# Minibinder designs against D,D-heptose 1,7-bisphosphate phosphatase

The target is bacterial D,D-heptose 1,7-bisphosphate phosphatase.

Target sequence: MRKAIFLDRDGTLNIDHGYVHEIDQFEFIAGSIEALRQLKQMGYLLILVTNQSGIARGYFSEEQFLQLTEWMDWSLADRGVDLDGIYYCPHHIDGKGEYKQECDCRKPKPGMLLQAIKELDIDPIKSIMIGDKTEDILAGKSANIATTVLVRTGKPITPEGKKLANYVVDSITELPKLLNRLKN

Starting binder sequence: MTEAEREFLRSLGPEREEDGEIFLRFLRQAAKIRMAGSADHSPAEAILEEARERLGDRFEEFRRRYLARR

All structures and effects on binding described here are computational predictions for the interface, not measurements.

## The binder's strand and its flanks

The first design changes binder Ala36 to Glu, in the loop after the strand. Ala36 forms a backbone hydrogen bond with target Tyr88 and rests against Cys105 and Met112. Predicted binding is weaker, and the replacement is dropped. Glu36 cannot be placed reliably, but a long, charged side chain probably suits this largely nonpolar spot poorly.

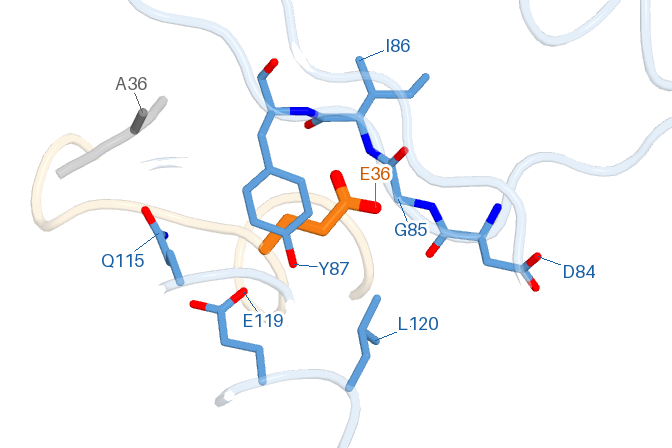
Ala36 to Glu, overlaid on the parent pose near target Tyr87, Gln115 and Glu119, with the old side chain gray, the new one orange and target residues blue. Dashes in these pictures mark polar contacts in a single prediction; the text goes by what most predictions agree on, which may be fewer bonds.

The next design changes Arg28 to Gln in the binder's second helix, where the arginine only grazes target Asp82. Predicted affinity decreases, so Arg28 stays. The modelled pose is uncertain, and so marginal a contact explains little, although positive charge may help near this acidic surface.

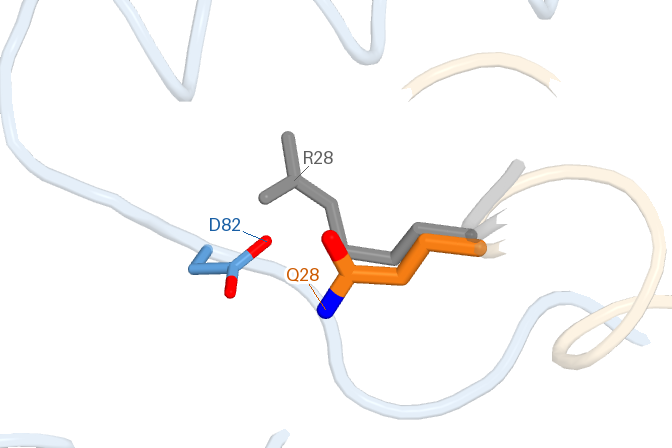
Arg28 to Gln, overlaid on the parent pose beside target Asp82.

In the binder's strand, Ile33 to Leu alters a side chain lying against target Thr69, Ile86 and Tyr88. This design has weaker predicted binding than the parent sequence and is set aside. No dependable pose emerges. Leucine is similarly hydrophobic, so isoleucine's shape may matter: branching next to the backbone tends to favor a strand.

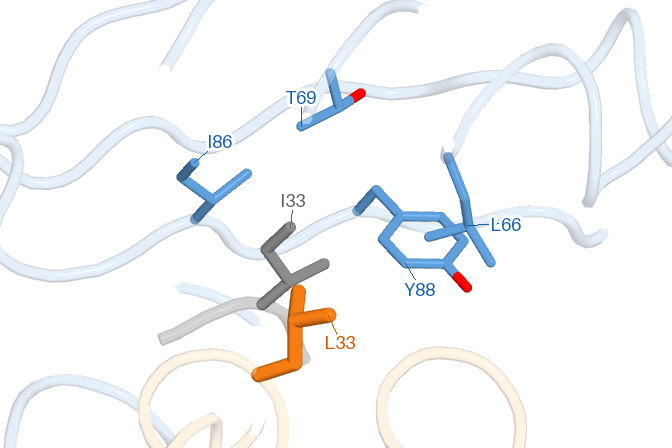
Ile33 to Leu, overlaid on the parent pose with target Leu66, Thr69, Ile86 and Tyr88.

Arg25 to Ala shortens a second-helix residue that lies against target Trp74. The predicted affinity decreases, and the arginine is retained. The variant's placement is unclear, but alanine presumably cannot cover the indole ring as a long arginine can.

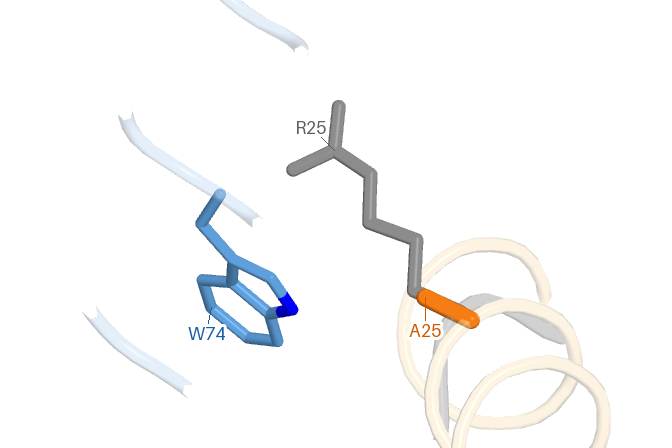
Arg25 to Ala, overlaid on the parent pose next to target Trp74.

Lys32 to Gln removes a charge at the end of the same helix. Binder Lys32 makes a salt bridge with target Asp73, hydrogen bonds to the Leu83 backbone, contacts Gly85 and pairs its own backbone with that of Ile86. Predicted binding is weaker, and the parent sequence stands. The pose is unresolved, though the likely cost is the salt bridge, which a neutral amide cannot form.

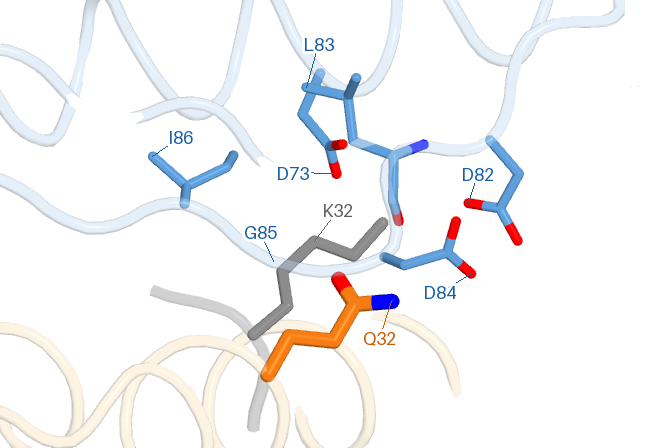
Lys32 to Gln, overlaid on the parent pose with target Asp73 and Asp82 through Ile86.

Lys32 to Phe puts an aromatic ring in the same site between target Asp73, Leu83 and Ile86. Predicted affinity decreases sharply, and this replacement is also discarded. No trustworthy geometry is available. Phenylalanine offers neither charge nor a side-chain hydrogen bond donor, and its rigid ring may crowd the target backbone.

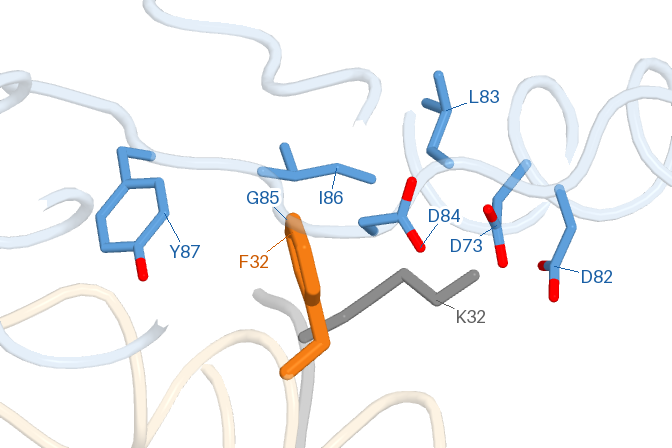
Lys32 to Phe, overlaid on the parent pose with target Asp73 and Asp82 through Tyr87.

## The connecting loop and the helices on either side

His41 to Asn changes a binder loop residue that has no persistent contact with the target. Predicted binding is stronger, and this design becomes the parent sequence. Asn41 has no lasting contact either, while binder Ile33 exchanges its contact with target Thr69 for one with Leu66. These contacts do not explain the gain, which may reflect an indirect effect on loop shape.

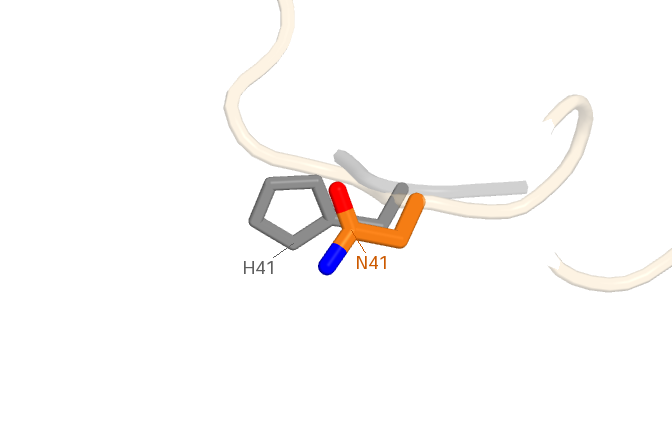
His41 to Asn, with no target residue close enough to be drawn.

On this background, Lys32 to Tyr replaces the lysine that engages target Asp73, Leu83 and Ile86 with a ring bearing a hydroxyl. Predicted binding is much weaker, so Lys32 remains. The complex again cannot be modelled with confidence. A hydroxyl apparently does not make up for the missing charge and added bulk.

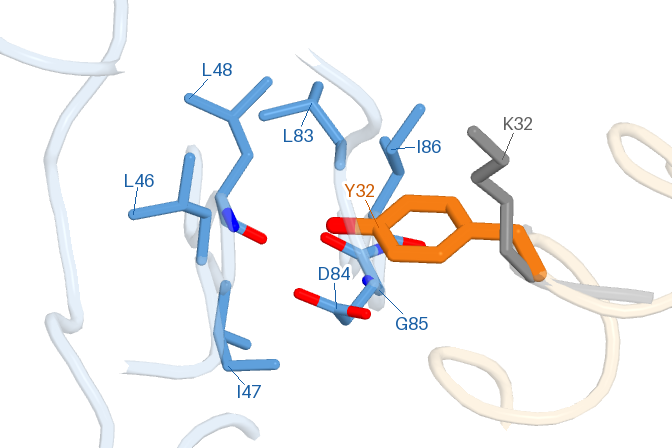
Lys32 to Tyr, overlaid on the parent pose near target Leu46 through Leu48 and Leu83 through Ile86.

Glu50 to Arg reverses a charge in the binder's third helix, where the glutamate sits near the similarly charged target Glu70. Predicted affinity increases, and the replacement joins Asn41 in the parent sequence. Arg50 forms a salt bridge with Glu70 and lies against Gln67, while binder Ile33 loses touch with target Leu66. Turning a repulsion into an attraction is the likely source of the gain.

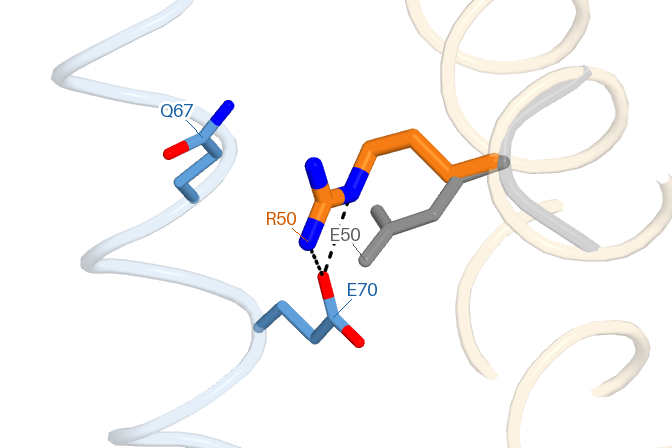
Glu50 to Arg, shown with target Gln67 and Glu70.

## Binder positions facing the target's helix and neighboring strand

Met35 to His changes a binder strand residue that rests on target Tyr88 and Pro90. The design is weaker in predicted binding and is not carried forward. His35 keeps those contacts and adds hydrogen bonds to target Glu62 and His91, and binder Ile33 regains Leu66. The new bonds may not repay the cost of taking polar groups out of water, and flexible methionine may fit the two rings better.

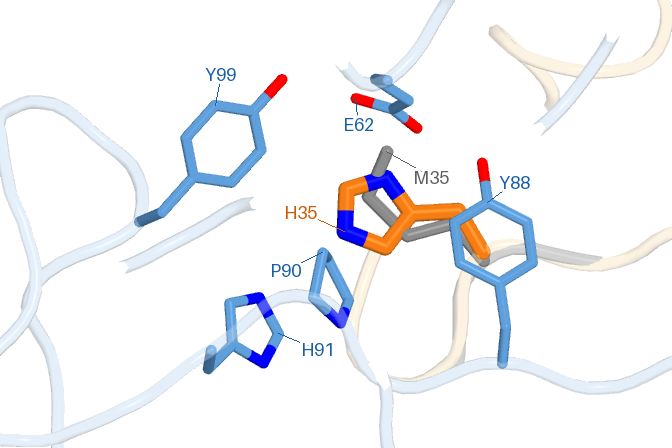
Met35 to His, shown with target Glu62, Tyr88, Pro90, His91 and Tyr99.

Gln29 to Lys adds a positive charge to the binder's second helix, where the glutamine contacts target Glu70 and hydrogen bonds to Asp73. Predicted affinity decreases steeply, and the parent sequence is unchanged. Lys29 nevertheless forms a salt bridge with Asp73 and touches Glu70 and Trp74, while binder Ile33 contacts Leu66. The contacts alone do not account for the loss. The charge may be costly to bury, or may compete with binder Lys32 for Asp73.

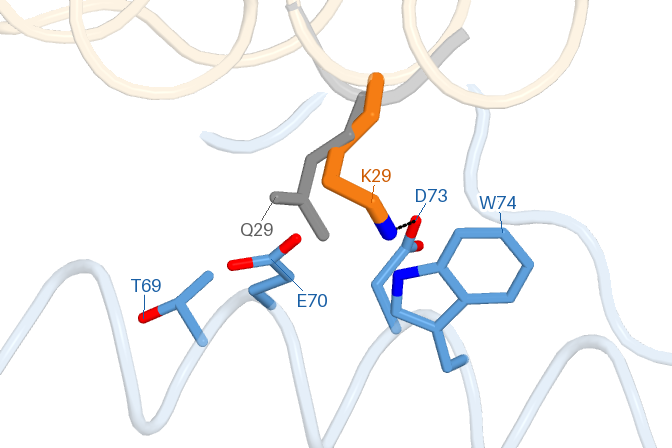
Gln29 to Lys, shown with target Thr69, Glu70, Asp73 and Trp74.

Arg50 to Val puts a short, nonpolar side chain in place of the arginine that contacts target Gln67 and pairs with Glu70. Predicted binding becomes much weaker, so the arginine is kept. Val50 only brushes Glu70, and binder Ile33 again touches Leu66. The result suggests that Arg50 contributes reach and attraction beyond simply removing the original negative charge. Valine's low preference for helices may add to the loss.

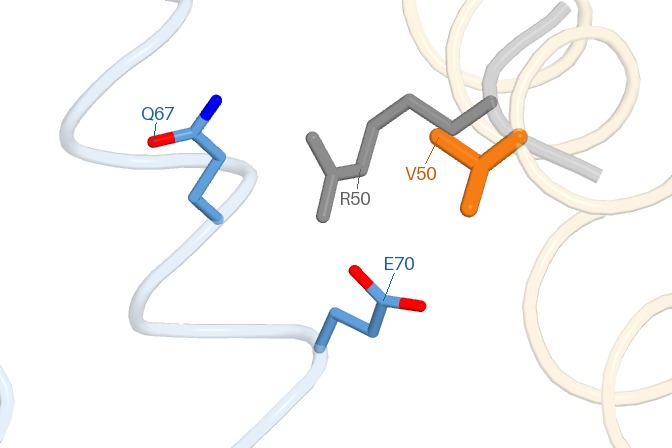
Arg50 to Val, shown with target Gln67 and Glu70.

Ile33 to Tyr enlarges the binder strand residue that now rests on target Ile86 and Tyr88. There is a large decrease in predicted affinity, and Ile33 is retained. Tyr33 touches Leu66 and Ile86 and hydrogen bonds to Asp73 and the backbones of Thr69 and Glu70, but loses contact with Tyr88. Binder Ile47 gains contact with target Glu70, while binder Gly37 loses its backbone hydrogen bond to Gln115. Together with the leucine result, this suggests that isoleucine's compact fit matters more than additional contacts.

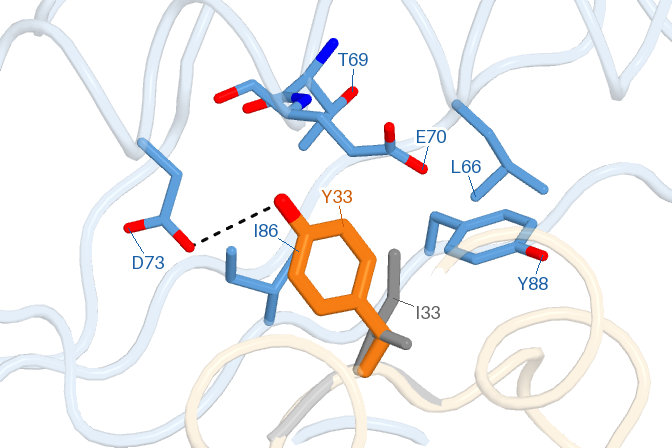
Ile33 to Tyr, shown with target Leu66, Thr69, Glu70, Asp73, Ile86 and Tyr88.

Lys32 to Gln is next made in the parent sequence carrying Asn41 and Arg50. Here the lysine bridges to target Asp73, hydrogen bonds to the backbones of Leu83 and Ile86, and contacts Asp84. Predicted binding is far weaker, and the replacement is dropped. The binder shifts position, and Gln32 keeps only the backbone hydrogen bond with Ile86. Glutamine, phenylalanine and tyrosine all lack lysine's charge, which points to its ammonium group as an anchor.

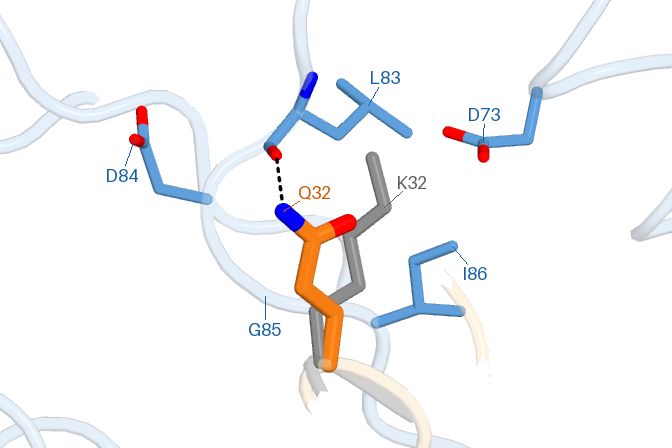
Lys32 to Gln, shown with target Asp73 and Leu83 through Ile86.

Gln29 to Leu places a nonpolar side chain where the binder's glutamine contacts target Glu70 and hydrogen bonds to Asp73. Predicted affinity increases, and the replacement is kept. Leu29 gives up the hydrogen bond but lies against both acidic residues, and binder Arg25 gains a hydrogen bond to the backbone of target Trp74. Given the lysine result, this position seems to favor covering the nonpolar parts of these side chains over pairing with their charges. Leucine's preference for helices may also help.

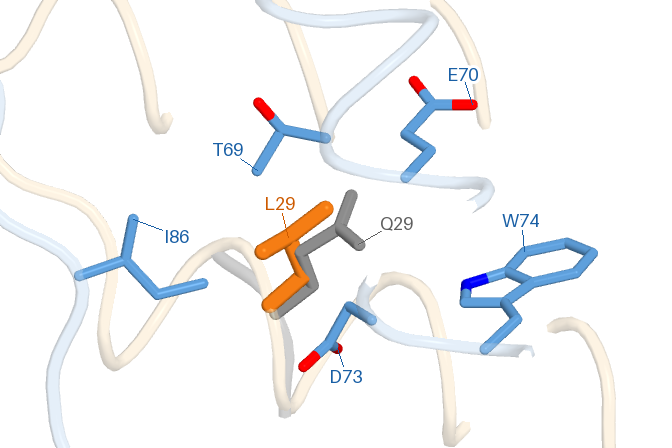
Gln29 to Leu, shown with target Thr69, Glu70, Asp73, Trp74 and Ile86.

## What the target favors in a binder

The best design combines Gln29 to Leu, His41 to Asn and Glu50 to Arg. Its predicted binding is much stronger than that of the starting binder, and its interface is modelled with confidence.

Final binder sequence: MTEAEREFLRSLGPEREEDGEIFLRFLRLAAKIRMAGSADNSPAEAILERARERLGDRFEEFRRRYLARR

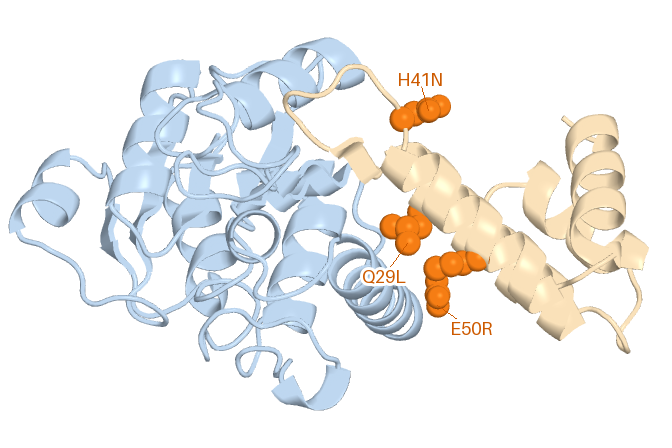
The final complex, with the target pale blue, the binder pale orange and the side chains that differ from the start as orange spheres.

The predictions favor a binder that pairs its backbone, through Lys32, Arg34 and Ala36, with the target strand at Ile86 and Tyr88. Along this stretch they favor compact, branched Ile33, flexible, nonpolar Met35 against target Tyr88 and Pro90, and small Ala36 against Cys105 and Met112. Binder Arg34 pairs with target Glu119, and binder Pro43 rests on Leu66 and Tyr88, although neither was varied.

Along the target's acidic helix, the predictions favor long, positive side chains at particular binder positions: Lys32 for Asp73, Arg50 for Glu70, and Arg25 for Trp74 and Asp78. Between them, position 29 does best with nonpolar leucine, near binder Phe26 on target Trp74 and binder Ile47 on target Glu70. Arg28 and Asn41 are also preferred, for reasons the contacts leave unclear.

The predictions disfavor neutral or aromatic residues at binder position 32, glutamate at 36, glutamate or valine at 50, leucine or tyrosine at 33, and alanine at 25. They also caution against choosing a residue only for the polar contacts it adds: Lys29, Tyr33 and His35 each form new ones, yet each weakens predicted binding.